The target is a quinol monooxygenase from Oxalobacteraceae.

Target sequence: MLVFSVTLTAKPDAGPALIELAAMLAPLSRAEPGCIRYDFLQSPHTPNKFVFFELWKSRADLDEHFQTSHFKTLAEQLPALIDGEAEAVSYETEGPKPGF

Starting antibody Fv, numbered sequentially along its heavy (H:) and light (L:) chains: VH: EVQLLESGGGLVQPGGSLRLSCAASGFTFSSYVMSWVRQAPGKGLEWVSSIMVQIGASYYADSVKGRFTISRDNSKNTLYLQMNSLRAEDTAVYYCARLFIFVGSPTEKDAVWGQGTTVTVSS VL: QAVLTQPASLSASPGASASLTCTLRSGIEVEYLNIYWYQQKPGSPPQYLLRYYSDSKKQQGSGVPSRFSGSKDASANAGILLISGLQSEDEADYYCMINLVLNYVFGGGTKLTVL

Modelled complex:
Amino acid sequence: MLVFSVTLTAKPDAGPALIELAAMLAPLSRAEPGCIRYDFLQSPHTPNKFVFFELWKSRADLDEHFQTSHFKTLAEQLPALIDGEAEAVSYETEGPKPGF
Amino acid sequence: EVQLLESGGGLVQPGGSLRLSCAASGFTFSSYVMSWVRQAPGKGLEWVSSIMVQIGASYYADSVKGRFTISRDNSKNTLYLQMNSLRAEDTAVYYCARLFIFVGSPTEKDAVWGQGTTVTVSS
Amino acid sequence: QAVLTQPASLSASPGASASLTCTLRSGIEVEYLNIYWYQQKPGSPPQYLLRYYSDSKKQQGSGVPSRFSGSKDASANAGILLISGLQSEDEADYYCMINLVLNYVFGGGTKLTVL
């Protein structure tokens, strides 16, 4: 099981457009057979900072996600909306366990 | 010591095919996006193709789409470029490169280039 | 129009400074991009020099002398490679690059001559 986290910084005034793009494409990602969780989150203290928080069954399922048209649509539009580069990191995990 | 070593270049006629290889060592190959970049004689650098980690998505320059196929074998730490329907304008030195830098990581790594392999397409 | 434009050549004296520009096409703003720089000497592969986004978000390549530095000129929509204290060994071709997620784009390169 794979956690995939992508941190984005929106350009000035591009936050609403990035939110709209993510809202349009996230349901398509959630519908993928390998997708367990797909959340798009905004920082309340740094409102131009956003995170895709994703959970995938395997690395192979994440690689399939990168080949989808909805991922490619997101990736093609990101340079116009973000400041700097996307900061993506993955973590291998055995799955969710109770925190307490 | 990170090393990239290309091979498989040579002389080929227009319409022919070649397969380039790149042997990687000194880093976890399967964790990095890998790229091919070419340089025609006396010209600048041109990005050709990249392949995502694992056997993932592949991307191509418009000039090579449909003719070139990038692939990788993570068990052999090897990157490949299958070049078909070769044209005179494909004549270049072909570099294997790790261009992806994980920006903002505490372990940010340098970009790394191989020595290159020469492809000559001539009748 | 090319995505990245570099002057074909530049000359400067030993001990002087050289500013190598990398101008982005209209519609692509330098302020929001990491600009990557590479040095290539004749007969050799390119070598990574540095990446510059801002003074607080930059990275020098391993073993690259501190006399190489990056900056930006927002009014010209350009990335800049500054080489101070020019040495004869700095005579080389210099390329800028940007990452557009699905592809990389190189500038045409600048031949720096040290005379």
């Amino acid at each position: 099981m794979l956690v995939f986290s992508v941190t984005l910084t929106a350009k000035p005034d591009a936050g609403p457009a990035l939110i709209e793009l993510a809202a349009m494409l996230a349901p398509l990602s959630r519908a993928e057979p390998g997708c367990i969780r797909y959340d798009f989150l905004q920082s309340p203290h740094t409102p131009n900072k956003f995170v895709f928080f994703e959970l995938w069954k395997s690395r192979a399922d994440l690689d399939e996600h990168f080949q989808t048209s909805h991922f490619k649509t997101l990736a093609e539009q990101l340079p116009a909306l973000i400041d700097g580069e996307a900061e993506a990191v993955s973590y291998e995990t055995e799955g969710p366990k109770p925190g307490f | 010591e990170v090393q990239l070593l290309e091979s498989g270049g040579g002389l080929v006629q227009p319409g022919g095919s070649l397969r380039l290889s790149c042997a990687a060592s000194g880093f976890t190959f399967s964790s990095y996006v890998m790229s091919w970049v070419r340089q025609a004689p006396g010209k600048g650098l041109e990005w050709v193709s990249s392949i995502m980690v694992q056997i993932g998505a592949s991307y191509y320059a418009d000039s090579v789409k449909g003719r070139f196929t990038i692939s990788r074998d993570n068990s052999k730490n090897t990157l490949y470029l299958q070049m078909n329907s070769l044209r005179a304008e494909d004549t270049a030195v072909y570099y294997c490169a790790r261009l992806f830098i994980f920006v903002g990581s505490p372990t940010e790594k340098d970009a790394v280039w191989g020595q290159g392999t020469t492809v000559t397409v001539s009748s | 129009q090319a995505v990245l434009t570099q002057p074909a050549s530049l000359s400067a004296s030993p001990g002087a400074s050289a500013s190598l520009t990398c101008t982005l096409r209209s519609g692509i703003e330098v302020e929001y991009l990491n600009i990557y720089w590479y040095q290539q000497k004749p007969g050799s592969p390119p070598q990574y020099l540095l990446r510059y986004y801002s003074d607080s978000k930059k990275q020098q390549g391993s073993g690259v002398p501190s006399r190489f530095s990056g900056s930006k000129d927002a009014s010209a929509n350009a990335g800049i490679l500054l080489i101070s204290g020019l040495q004869s060994e700095d005579e080389a071709d210099y390329y800028c690059m940007i990452n557009l997620v699905l592809n990389y784009v190189f500038g045409g390169g600048t031949k720096l001559t040290v005379l």

All structures and changes in binding described here are computed predictions, not laboratory measurements.

## Candidate 1

Together, L:N34Y and L:N99L are predicted to diminish binding sharply. In the starting design both asparagines, one in CDR-L1 and one in CDR-L3, lie against target Glu85. The mutant has no reliable pose to inspect, but a bulky ring and a hydrophobic side chain may be poor replacements for small amides around a carboxylate. The starting design remains the parent.

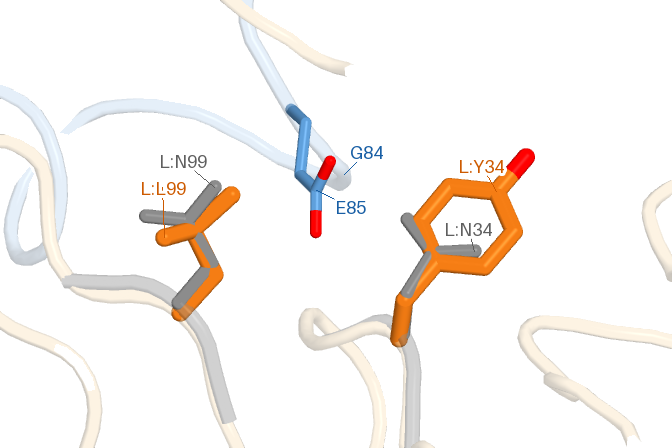
L:N34Y and L:N99L overlaid on the parent's pose near target Gly84 and Glu85, with old side chains gray, new ones orange and target residues blue. The close-ups each come from a single predicted structure, whose polar contacts are dashed; the description keeps to bonds found in a majority of the models.

## Candidate 2

Pairing H:V103Y with L:N34R also greatly diminishes predicted binding, and neither is kept. The parent's H:Val103, in CDR-H3, only grazes target Glu85 and Glu87, while L:Asn34 rests on Glu85. Arginine offers a complementary charge but may be too long for the space. With two mutations and no dependable pose, the cause stays open.

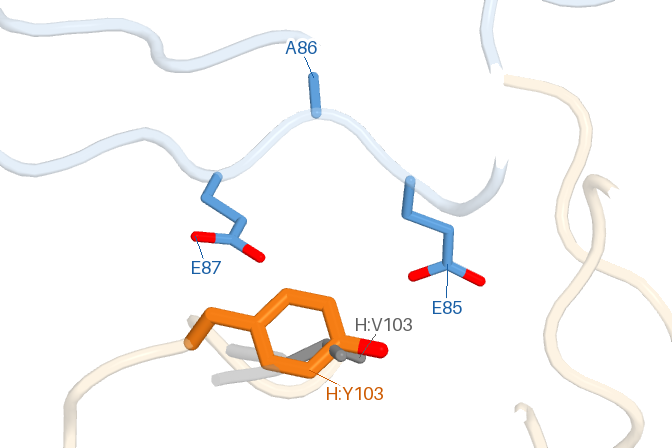
H:V103Y overlaid on the parent's pose beside target Glu85, Ala86 and Glu87.

## Candidate 3

H:G104R is predicted to boost binding and enters the parent. The glycine has no steady contact, whereas the arginine just reaches target Ala88. Nearby, H:Phe102 exchanges target Val89 for Ala86, and H:Val103 settles against Glu85. The benefit may come from repositioning CDR-H3, or from bringing positive charge near an acidic stretch of the target.

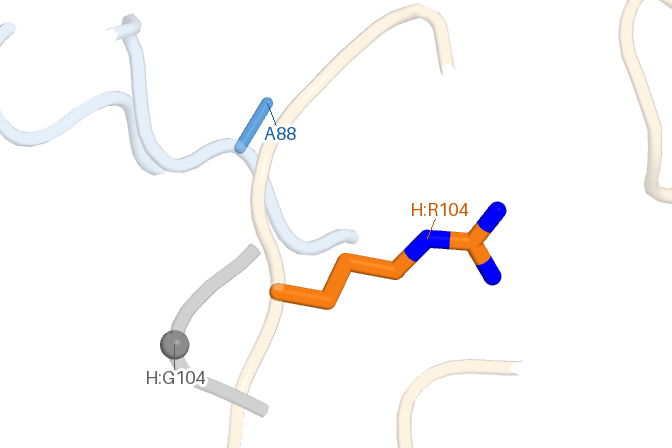
H:G104R beside target Ala88.

## Candidate 4

With H:Y59E, predicted binding is much diminished, so the parent stands. H:Tyr59, in CDR-H2, hydrogen-bonds to the backbone of target Phe66 and leans on Lys72. The mutant cannot be placed with confidence. Glutamate probably fails to replace the ring and its hydroxyl, and it adds negative charge against an already acidic site.

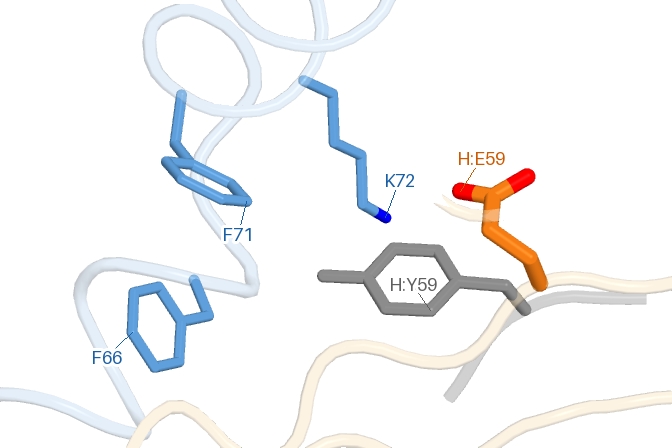
H:Y59E overlaid on the parent's pose near target Phe66, Phe71 and Lys72.

## Candidate 5

The combination of H:Y59A, H:F102R and L:Y53W is predicted to diminish binding severely and is dropped. It alters the tyrosine bonded to target Phe66, the phenylalanine lying on Ala86 and Ala88, and the CDR-L2 tyrosine that covers Gly84 and hydrogen-bonds to Asp83. Losing both hydroxyls could be costly, but no trustworthy pose emerges and no mutation can be singled out.

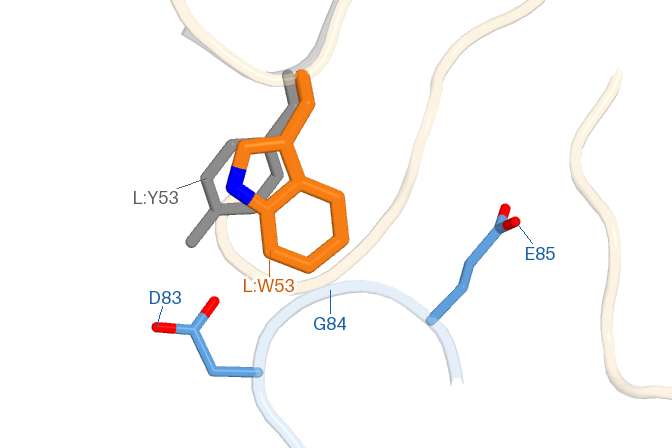
L:Y53W overlaid on the parent's pose near target Asp83, Gly84 and Glu85.

## Candidate 6

H:I55N boosts predicted binding and is carried forward. The CDR-H2 isoleucine sits against target Ala60 and Asp63, with a backbone hydrogen bond to the latter, while the asparagine merely brushes Asp63. H:Phe102 also loses its packing with Ala86, as does H:Val103 with Glu85. These losses do not explain the gain, though a polar residue may be more comfortable beside the acidic helix.

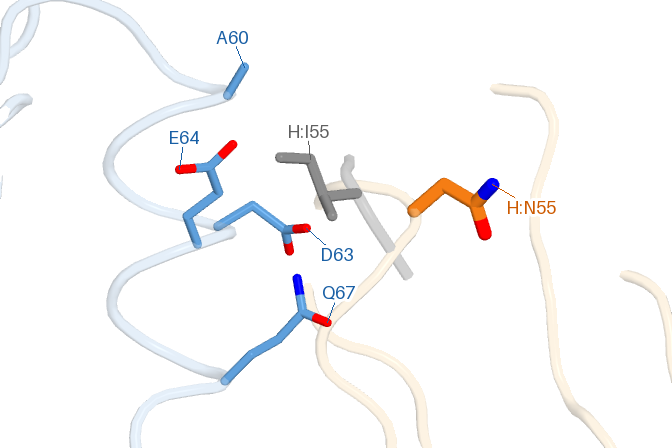
H:I55N near target Ala60, Asp63, Glu64 and Gln67.

## Candidate 7

Binding is predicted to diminish steeply with H:M52I, H:N55I and L:N34S, leaving the parent unchanged. H:N55I undoes the preceding gain. The other mutations put a branched side chain where flexible methionine meets target Phe66, and shorten a neighbor of Glu85. Any of these could contribute, and the mutant's pose is too uncertain to interpret.

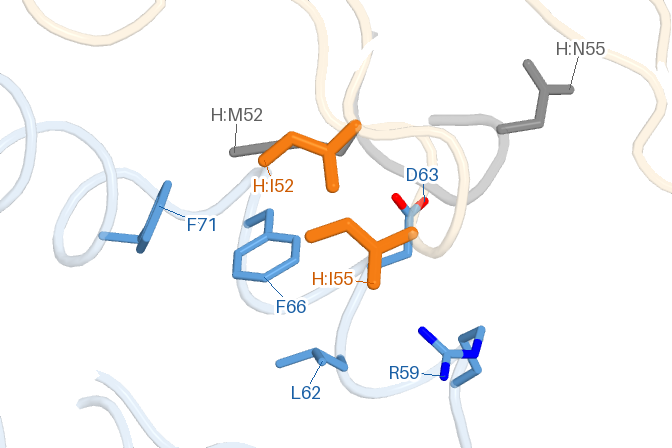
H:N55I and H:M52I overlaid on the parent's pose near target Asp63, Phe66 and Phe71.

## Candidate 8

L:N99D alone is enough to diminish predicted binding drastically, and it is not kept. The parent's L:Asn99 lies against target Glu85, whereas the mutant finds no convincing pose. Aspartate is nearly the same shape as asparagine, so the likely problem is a negative charge placed next to another carboxylate.

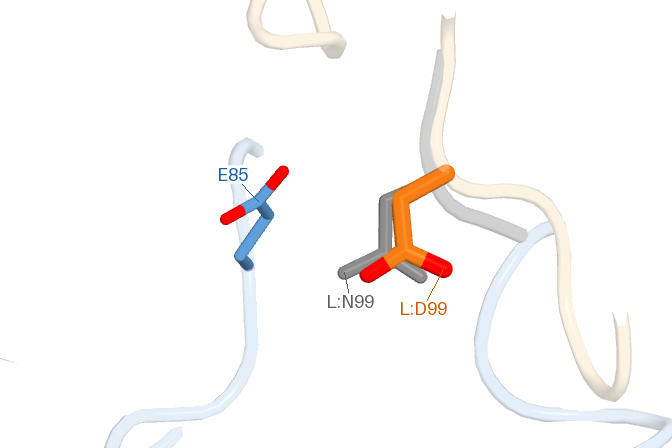
L:N99D overlaid on the parent's pose beside target Glu85.

## Candidate 9

L:Y32N with L:L100F is predicted to diminish binding heavily, so both are discarded. L:Tyr32 spans target Lys11, Pro12 and Asp83 and makes a main-chain hydrogen bond with Gly84, while L:Leu100 only skims Pro79. No reliable pose results. Losing the tyrosine's broad surface is a plausible cause, but crowding by the new phenylalanine cannot be excluded.

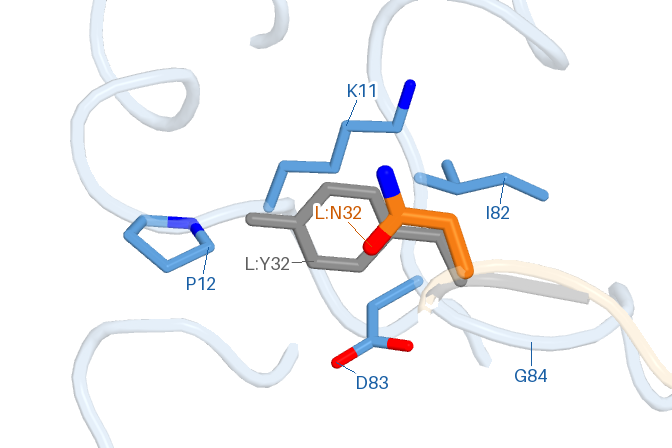
L:Y32N overlaid on the parent's pose near target Lys11, Pro12, Asp83 and Gly84.

## Candidate 10

H:F102N leaves predicted binding essentially unchanged, and the parent keeps its phenylalanine. The ring rests on target Ala88, while the asparagine has no lasting contact. In this arrangement of CDR-H3, the ring apparently contributes little.

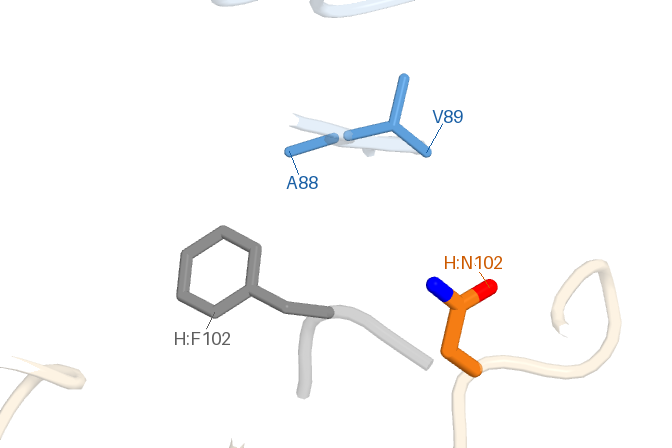
H:F102N near target Ala88 and Val89, with the parent overlaid on the new pose.

## Candidate 11

H:V53G, H:V103F and L:L100G jointly boost predicted binding, and all three pass into the parent. Where H:Val103 has no steady contact, phenylalanine reaches a hydrophobic patch formed by target Val6, Leu78, Ala86 and Ala88. The glycines give up only faint contacts, H:Val53 with Arg59 and L:Leu100 with Pro79. Elsewhere, H:Ala57 gains packing against Gln67, H:Phe102 against Ala86 and H:Arg104 against Glu85. Burial of the new ring is an attractive explanation, although its effect is not isolated.

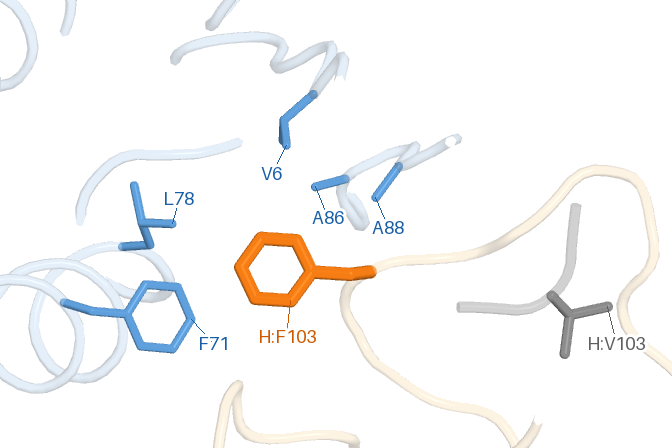
H:V103F among target Val6, Phe71, Leu78, Ala86 and Ala88, with the parent overlaid on the new pose.

## Candidate 12

L:N99S is predicted to diminish binding, so asparagine stays. In this parent, L:Asn99 both lies against target Glu85 and hydrogen-bonds to it. Serine hardly reaches that residue, and H:Phe103 also loses its packing against Ala88. Taken with L:N99D, this suggests that the position needs a neutral hydrogen-bond donor of sufficient length.

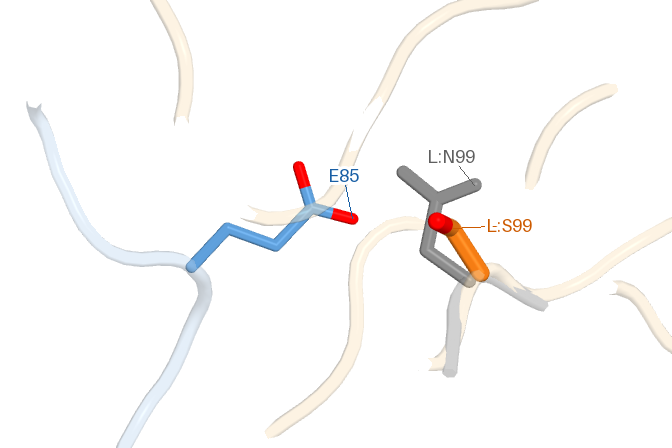
L:N99S beside target Glu85.

## Candidate 13

Combining H:F102I, H:P106M and L:E31R strongly diminishes predicted binding, and the parent is retained. H:Ile102 keeps the phenylalanine's contacts with target Ile82 and Glu85 and its main-chain bond to Ala86, but lies against Pro79 instead of Ala86. H:Met106 reaches Val89, where proline grazes Glu87 and Ala88. L:Arg31, like the glutamate, stays marginal to Asp83.

Farther away, H:Gln54 loses target Arg59, H:Ala57 moves from Phe66 and Gln67 to Lys72, H:Tyr59 gains Glu76, and L:Arg51 forms a salt bridge with Glu85. CDR-H2 seems to slide along the target, perhaps at a cost the new contacts cannot repay.

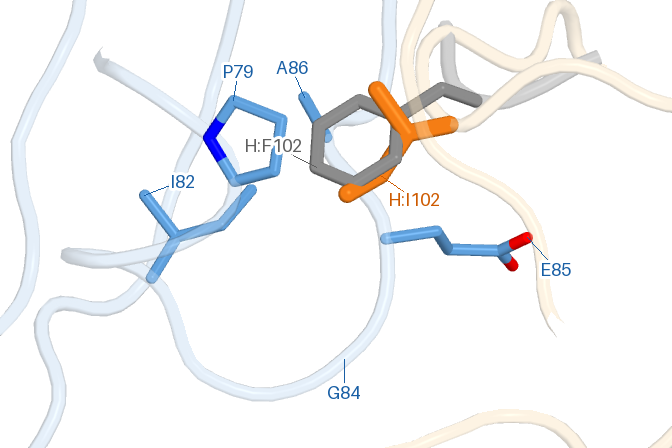
H:F102I near target Pro79, Ile82, Glu85 and Ala86.

## Candidate 14

H:I101W and H:K109G are predicted to boost binding, giving a new parent. Tryptophan, like isoleucine, only brushes target Glu85, and neither H:Lys109 nor its replacement holds a contact. The effect may therefore be indirect, through the shape of CDR-H3. L:Asn34 gains a hydrogen bond to Glu85, and L:Tyr53 gains packing against Asp83. In exchange, H:Tyr59 loses its bond to Phe66, H:Phe103 its packing with Ala88, and L:Asn99 its packing with Glu85, though it keeps its hydrogen bond.

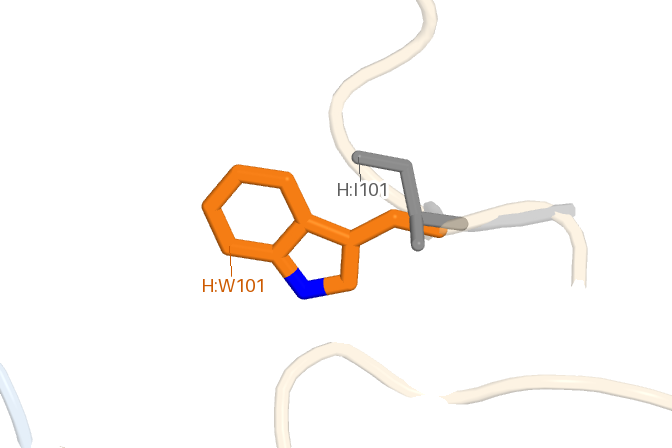
H:I101W, with no target residue close enough to be drawn.

## Candidate 15

With H:F103M, L:Y36R and L:Y53L, predicted binding is greatly diminished, and none is adopted. Methionine keeps the ring's contacts with target Phe71 and Ala86 and adds Phe4, but loses Val6 and Leu78. L:Arg36 makes a salt bridge to Glu85 in place of tyrosine's hydrogen bond and packing. L:Leu53 retains Gly84 but gives up Asp83, hydrogen bond included.

Meanwhile, H:Phe102 leaves target Pro79, Ile82 and Glu85 for Ala75, H:Arg104 pairs with Glu87, and L:Val101 gains Glu76. The new salt bridges apparently cannot make up for the combined loss of the aromatic side chains.

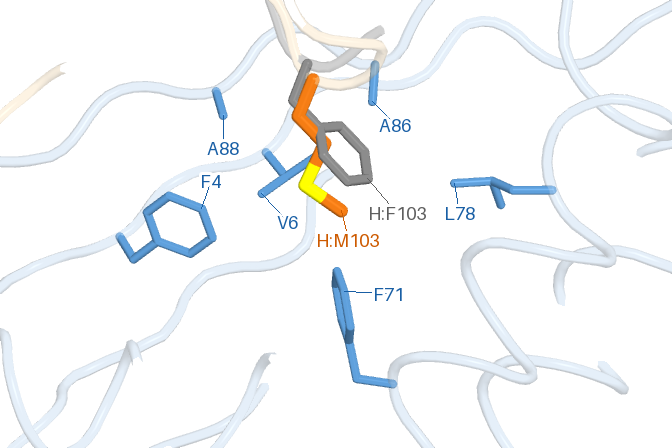
H:F103M among target Phe4, Val6, Phe71, Leu78, Ala86 and Ala88.

## The design and its target

Candidate 14 is the best overall, with a confidently modelled interface and far better predicted binding than the start. It carries H:V53G, H:I55N, H:I101W, H:V103F, H:G104R, H:K109G and L:L100G.

Final sequence: VH: EVQLLESGGGLVQPGGSLRLSCAASGFTFSSYVMSWVRQAPGKGLEWVSSIMGQNGASYYADSVKGRFTISRDNSKNTLYLQMNSLRAEDTAVYYCARLFWFFRSPTEGDAVWGQGTTVTVSS VL: QAVLTQPASLSASPGASASLTCTLRSGIEVEYLNIYWYQQKPGSPPQYLLRYYSDSKKQQGSGVPSRFSGSKDASANAGILLISGLQSEDEADYYCMINGVLNYVFGGGTKLTVL

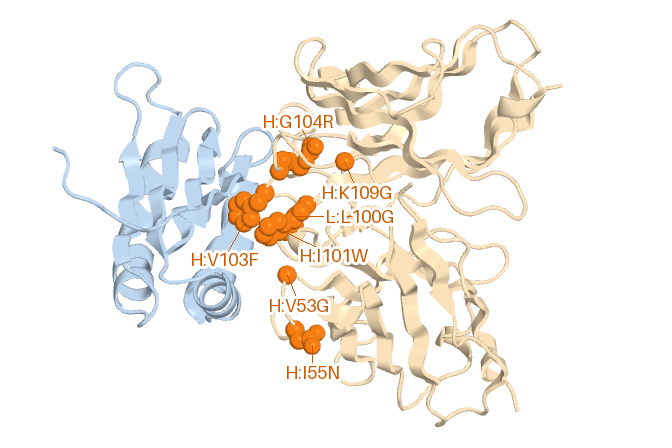
The final complex, with the target pale blue, the binder pale orange and side chains that differ from the start as orange spheres.

The predictions favor surrounding target Glu85 with neutral hydrogen-bond donors, namely L:Asn34, L:Tyr36 and L:Asn99, alongside a salt bridge from H:Arg104. Single mutations support L:Asn99 and H:Arg104, while the evidence for the others comes from combinations. L:Tyr32 and L:Tyr53 cover the adjacent target loop at Asp83 and Gly84.

In CDR-H3, the favored arrangement places the aromatic H:Phe103 against target Val6, Phe71, Leu78 and Ala86, with main-chain bonds from H:Phe102 to Ala86 and from H:Arg104 to Ala86 and Ala88. On the target's helices, hydrophobic H:Met52 meets Phe66, and L:Val101 and L:Leu102 meet Ala75.

The predictions argue against an acidic residue in place of L:Asn99 or H:Tyr59, and against shortening L:Asn99. They also disfavor the tested combinations that resize L:Asn34 or replace the light chain's contacting tyrosines, even when a new salt bridge forms.